# Minibinder against an alphaproteobacterial proteophosphoglycan: design notes

The binder covers a largely greasy patch of its target, with charged residues set among the hydrophobic ones. The target is annotated as a proteophosphoglycan from Alphaproteobacteria, and the sequence used may be one domain of it.

Target sequence: MSSNEKTVDLAEKLWTRLRAGKPAGGRHPQICGDIPMSIGRDGTWFYQGGPIGRIELVKLFASVLQRDEEGGHWLVTPAEMARIEVEDVAFIAVELEKTGEGAASVIRFRTNIDQWVELDENHGLRVEHDPETGEPSPYVKLDRGLEARLNRAVFYQLVDMADELKEPETGKMRIGVYSHNQFFEIGTLEAGE

Starting binder, 63 residues: RRRRRRRRRRRSELDEDIDLLLNENISFSEKAIIAERALKSPSAPEPDREIFRAFVPLLLRAQ

Computed backbone of the complex, before any changes:
């Protein structure tokens, strides 16, 4: 499948996902090529190579941002679908707050565009490890297929509050946090060797 | 302390229009009207208006 055909296929799948649970509609938006907008690894948004400094503009474009099943990012409205380049993920989690205690506590993250997401069933954690160094890259799932990478300070706060659960069958220690009465694993420790 | 380093954001008509565009209770057709109006009455620095202008096609139907 050519690059252009794959792009059209991804856009059509994304539009179908957006329409789920809605009446069969008319036309999908016009599928356009790339817009000269990008998001760097540190969460900075760029237009035509220049950084966007006004957060309100960033929030505006972010409000129509979607991530497809292969990790591509799109600005999507009823009128138009346009692809943008994203180096890693669209957002960075820069603050953590916890309320309550124990399993019923609520953990929430604030992104670099000043939006909050609660850690819950629909906004879970995943942690990737660099295959060469083992260094963790923690992510929280957001709406619309989007993700935020936890910055180092936020991840360390999460680790510092984590609970350990020992699996009786394997002896493996699961490291994680509770939010909304659900355990979210962030890592494991091997039983001795 | 340089004045350019503090050139700076003030709340402008553009910021107010962006707030309206972010309101989930406003339809996309209404958002398109607001966006076109904002382009005609800009008070923000030109670089920010240029970026905002890039958003307008996302609200309008393709040719």

On the target, one helix supplies much of the patch: E56, L57, K59, L60, F61 and V64. Strand residues Y47, L75, T77 and E80 add to it, as do loop residues I52, R54 and P78. The starting binder met this surface with I18, L21 and L22 on its first helix, F28 on its second, and I51, F52, A54, F55 and L58 on its third. Charged binder residues R9, R11, D15 and D48 paired with the target's E56 and R54.

Structures and outcomes alike were computed: every verdict on binding is a prediction drawn from a modelled interface, not a measurement. Each mutant was compared with the parent, the best design so far.

## 1. L21G + I51V

Two greasy binder residues were trimmed. L21, on the first helix, packed on the target's L60. I51, on the third, sat against Y47, I52, L57 and F61.

Judged against the parent, L21G + I51V was predicted to confer greatly diminished binding to the target, so the parent stayed. The binder settled into a different pose, with G21 merely near the target's R144, while V51 kept Y47, L57 and F61 but not I52. Glycine has no side chain to cover a greasy surface, which may explain part of the loss. The pair was not separated.

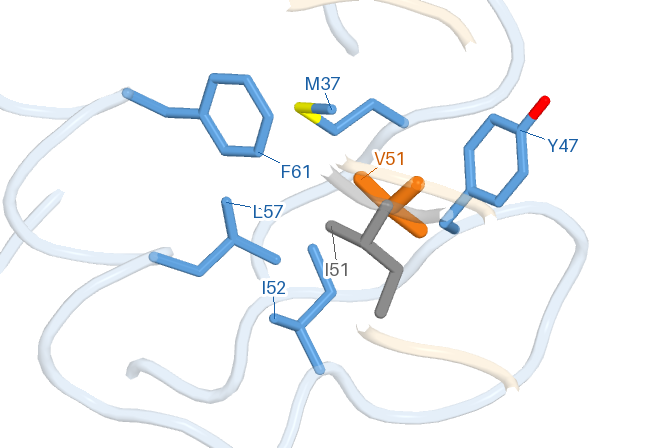
I51V beside target residues M37, Y47, I52, L57 and F61, with the old side chain gray, the new one orange and the target blue. Each close-up shows one of several predicted models, with close polar atoms joined by dashes; the text goes by what most predictions agree on, which may be fewer bonds.

## 2. I18Y + F55Y

Both changes put a tyrosine on the binder. I18, on the first helix, packed on the target's E56, L57 and L60; F55, on the third, packed on L60, F61 and V64.

Next to the parent, the I18Y + F55Y mutant was predicted to bind the target worse, and the parent was kept. Y18 held its old contacts and added R54, while Y55 lost V64. Elsewhere, binder F28 gained V64 and binder R9 lost its salt bridge with E56. Placing polar hydroxyls at a greasy surface may have carried a cost, though which tyrosine mattered is unknown.

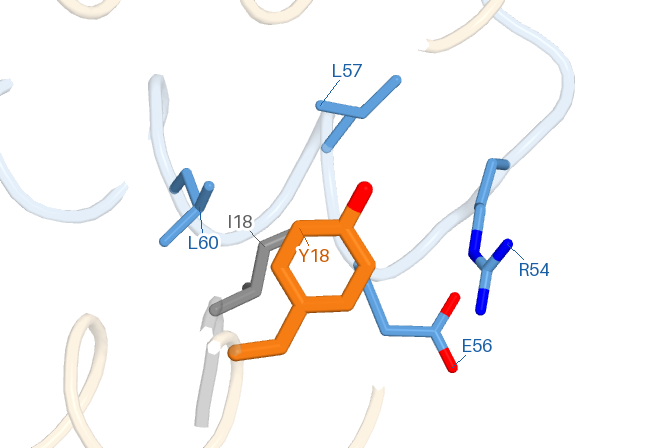
I18Y beside target residues R54, E56, L57 and L60.

## 3. R61H

R61 lies in the loop at the binder's C-terminal end, where it came near the target's A79 without a firm contact.

R61H in the binder, when compared with the parent, was predicted to produce about equivalent binding, and the change was not carried forward. H61 came near Q30, A79 and E80, again without settling on any of them. With so little contact before or after, a small effect is unsurprising.

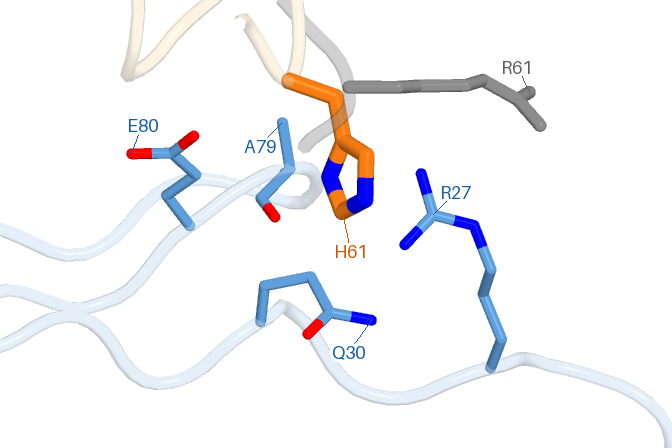
R61H beside target residues R27, Q30, A79 and E80.

## 4. S12R + F55D

S12, in the loop before the first helix, was only close to the target's R54. F55 still had its greasy contacts with L60, F61 and V64. This mutant gave the first a positive charge and the second a negative one.

Judged against the parent, S12R + F55D was predicted to confer far weaker binding, and the parent stayed. The model did not place this mutant reliably, so its new contacts cannot be read. A charged aspartate is a poor match for a hydrophobic surface, a likely contributor, but S12R changed at the same time.

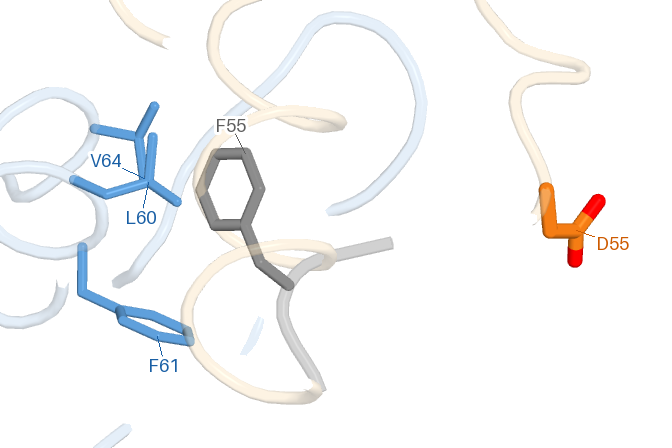
F55D laid onto the parent's pose, beside target residues L60, F61 and V64.

## 5. L60D

L60 of the binder, not to be confused with the target's L60, sits in the loop after the third helix. It had no steady contact with the target.

Next to the parent, the L60D mutant was predicted to bind the target better, and it became the new parent. D60 made no steady contact either, and no other contact changed notably. The modelled contacts therefore do not explain the gain.

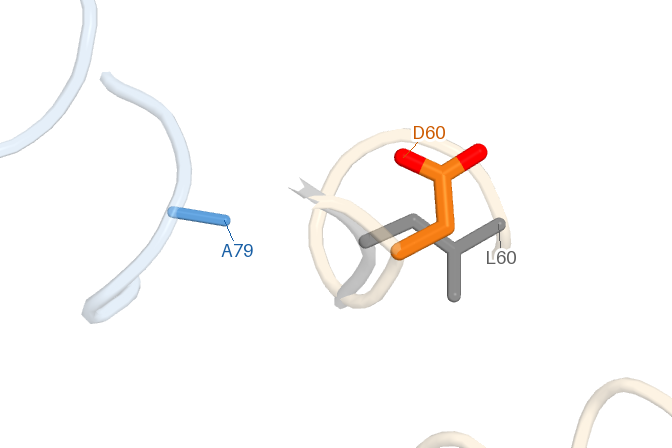
L60D, with target residue A79.

## 6. D15N

D15, on the first helix, formed a salt bridge with the target's R54. It also packed on E56, whose like charge lay close by. Asparagine is similar in size but neutral.

D15N in the binder, when compared with the parent, was predicted to produce looser binding, and the parent was kept. N15 replaced the salt bridge with a hydrogen bond to R54 and still packed on E56. Binder L14 gained R54, but binder R11 lost its salt bridge with E56. Giving up the charge attraction to R54 probably outweighed any relief from the repulsion at E56.

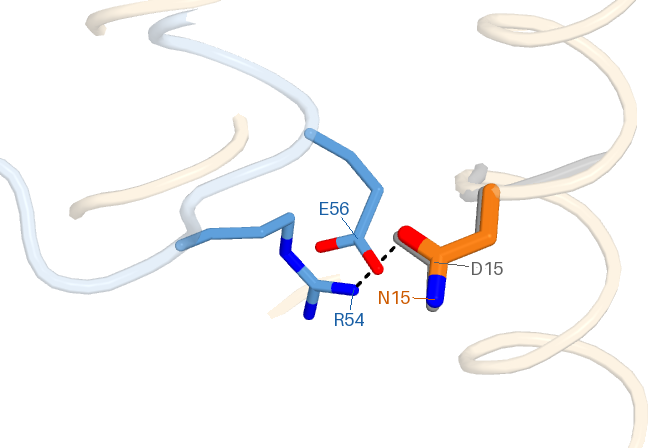
D15N beside target residues R54 and E56.

## 7. R11W + A54V

R11, in the N-terminal loop, held a salt bridge with the target's E56. A54, on the third helix, packed on Y47. The mutant had a larger side chain at 54 and an uncharged aromatic one at 11.

Judged against the parent, R11W + A54V was predicted to confer diminished binding to the target, and neither change was kept. W11 was left merely near E56, whereas V54 packed on I35, Y47 and F61. Losing the opposite-charge pairing at E56 may have hurt, but the two changes were never tested apart.

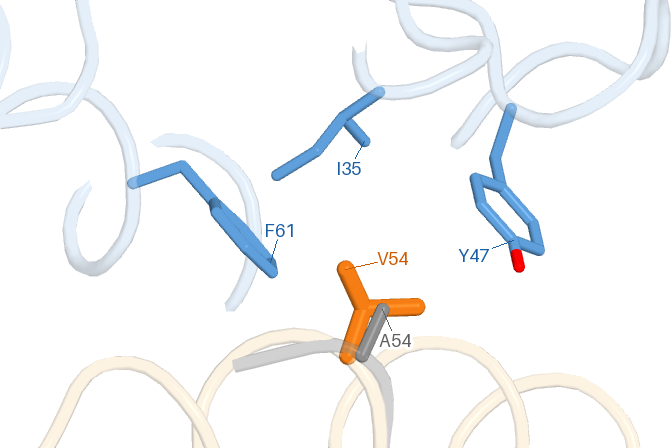
A54V beside target residues I35, Y47 and F61.

## 8. E50R + Q63A

E50, on the third helix, approached the target's Y47 and Q48 without a firm contact. Q63, the binder's last residue, had no steady contact at all.

Next to the parent, the E50R + Q63A mutant was predicted to bind the target about equally well, and the parent stayed. R50 formed a hydrogen bond to Q48, while A63 remained free of the target. A single polar contact may add little if it only replaces contact with water.

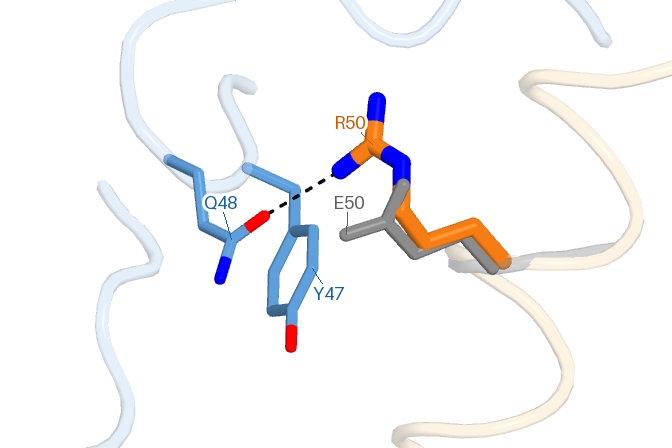
E50R beside target residues Y47 and Q48.

## 9. A44P + I51L

A44, in the loop before the third helix, was only near the target's R54. I51 packed on Y47, I52, L57 and F61, and leucine is the same size with a different branching.

A44P + I51L in the binder, when compared with the parent, was predicted to produce much looser binding, and the parent was kept. P44 had no steady contact. L51 touched the same four residues as before, and binder L58 even gained F61. The contacts do not explain so large a drop. Proline stiffens a backbone, so strain in the loop is possible, but unproven.

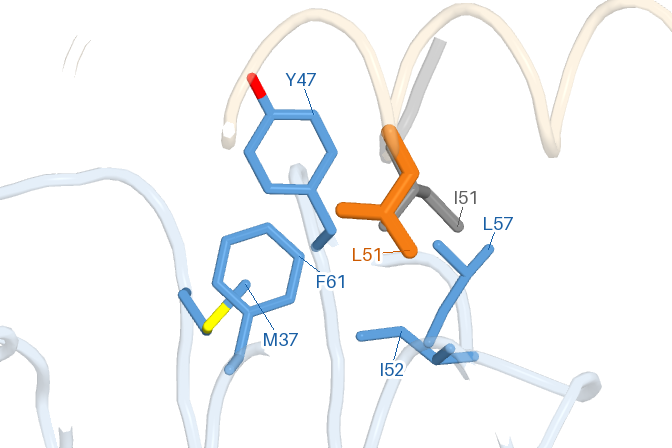
I51L beside target residues M37, Y47, I52, L57 and F61.

## 10. F55W

F55 was changed alone this time, to a larger aromatic. The phenylalanine packed on the target's L60, F61 and V64.

Judged against the parent, F55W was predicted to confer diminished binding to the target, and it was dropped. W55 still packed on L60 and F61, and its side chain hydrogen-bonded to the backbone of L60, but V64 was lost. The bulkier ring may simply fit this spot less well.

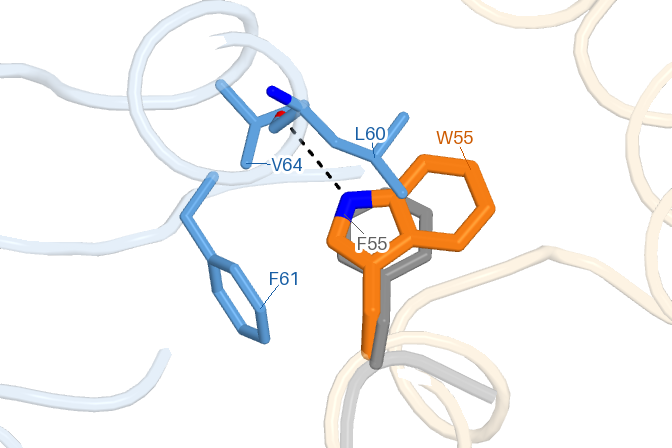
F55W beside target residues L60, F61 and V64.

## 11. P57R

P57, near the end of the third helix, came close to the target's E80 without a firm contact.

Next to the parent, the P57R mutant was predicted to bind the target better, and it became the new parent, on top of L60D. R57 formed a hydrogen bond to Y47. Nearby, binder L58 gained F61 and binder L59 gained T77. Arginine's side chain can hydrogen-bond where proline's cannot, which may account for some of the gain.

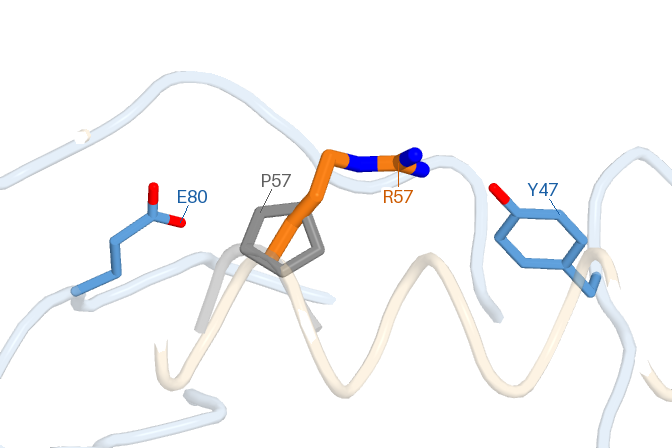
P57R beside target residues Y47 and E80.

## 12. L14F + A44V

L14, at the start of the first helix, was near the target's R54 but not packed on it. A44 had no steady contact.

L14F + A44V in the binder, when compared with the parent, was predicted to produce tighter binding, and both changes were carried forward. F14 packed on R54 and L57, while V44 touched nothing steadily. There were losses too: R11's salt bridge with E56, D15's packing on E56 and I18's packing on L57. The new aromatic contact is the likelier source of the gain, though A44V was not isolated.

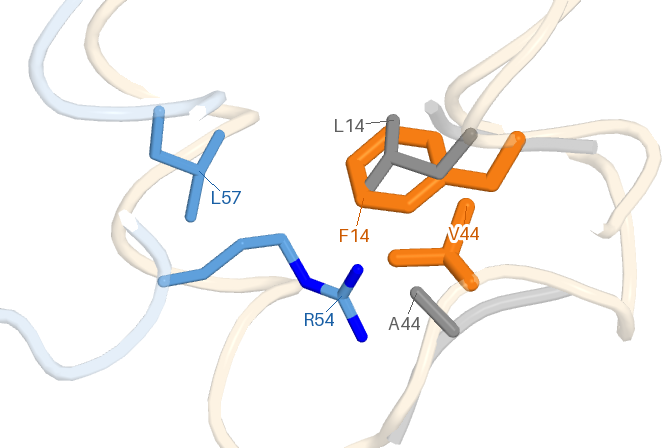
L14F and A44V, with target residues R54 and L57.

## 13. F28Y

F28, on the second helix, packed on the target's L18, V64, T77 and P78. Tyrosine keeps the ring and adds a hydroxyl.

Judged against the parent, F28Y was predicted to confer almost no change in binding, and the parent stayed. Y28 kept V64 and P78 but lost L18 and T77. The retained aromatic ring may be enough here.

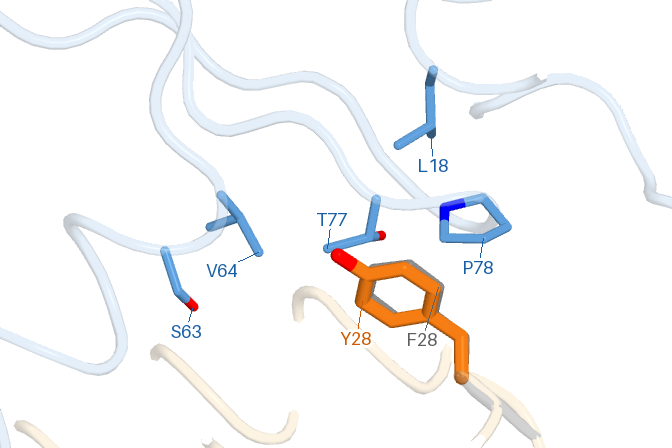
F28Y beside target residues L18, S63, V64, T77 and P78.

## 14. F14M

This change revisited F14, which packed on the target's R54 and L57, and left V44 in place.

Next to the parent, the F14M mutant was predicted to bind the target worse, so F14 was kept. M14 packed on the same two residues, and D15 and I18 regained E56 and L57. What methionine lacks is the flat aromatic ring, which can stack favorably on an arginine such as R54.

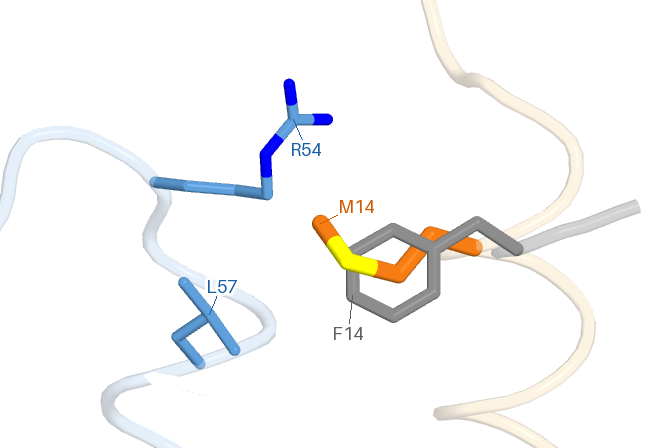
F14M beside target residues R54 and L57.

## 15. N23D + F28Y

N23, in the loop after the first helix, had no steady contact. F28 again packed on the target's L18, V64, T77 and P78.

N23D + F28Y in the binder, when compared with the parent, was predicted to produce about equivalent binding, and the parent stayed. D23 made no steady contact, and Y28 packed on P78 alone. As before, a tyrosine at 28 appeared tolerable despite its thinner contacts.

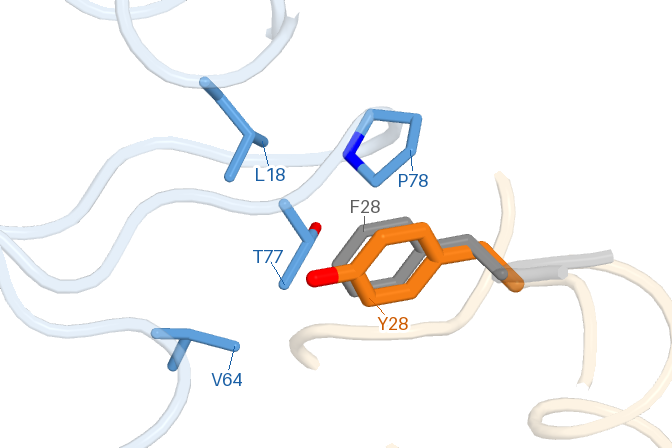
F28Y beside target residues L18, V64, T77 and P78.

## 16. D48F + F55L

D48, at the start of the third helix, packed on the target's R54 and L57 and formed a salt bridge with R54. F55 packed on L60 and F61.

Judged against the parent, D48F + F55L was predicted to confer greatly diminished binding to the target, and the parent stayed. F48 packed on G53, R54 and L57, and L55 kept L60 and F61. Small contacts shifted both ways elsewhere. The lost charge pairing with R54 is a plausible cause, but F55L may have contributed.

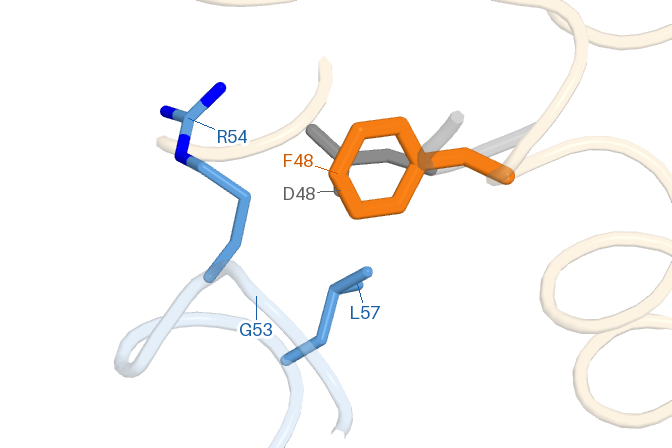
D48F beside target residues G53, R54 and L57.

## The final design

The best design carried L14F, A44V, P57R and L60D, and was predicted to bind far better than the start.

Final binder: RRRRRRRRRRRSEFDEDIDLLLNENISFSEKAIIAERALKSPSVPEPDREIFRAFVRLLDRAQ

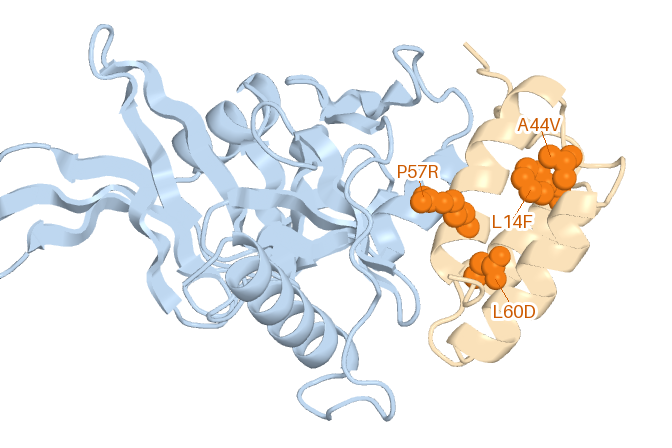
The whole final complex, target pale blue and binder pale orange, with the side chains that differ from the start shown as orange spheres.

## What this target wants from a binder

The predictions favor a greasy core facing the target's L57, L60 and F61. Position 55 seems to want phenylalanine: tryptophan alone was worse, and the mutants with tyrosine, aspartate or leucine there also fell, though each had a second change. Isoleucine at 51 is best left alone, with the same caveat for valine and leucine. Leucine at 21 and isoleucine at 18 also look worth keeping. Position 28 is more forgiving, accepting phenylalanine or tyrosine.

Around R54, the predictions favor an acid at 15, where neutral asparagine was worse, and probably at 48. At 14 they favor phenylalanine over methionine. R11's salt bridge with E56 looks dispensable, since the final design lacks it.

Outside the core, arginine at 57 was favored over proline, although its bond to Y47 is not among the final model's main contacts. Aspartate at 60 was favored over leucine for reasons the contacts do not show. Things to avoid are charge at 55, glycine at 21 and, more tentatively, proline at 44. A new contact by itself is no guarantee of a better prediction.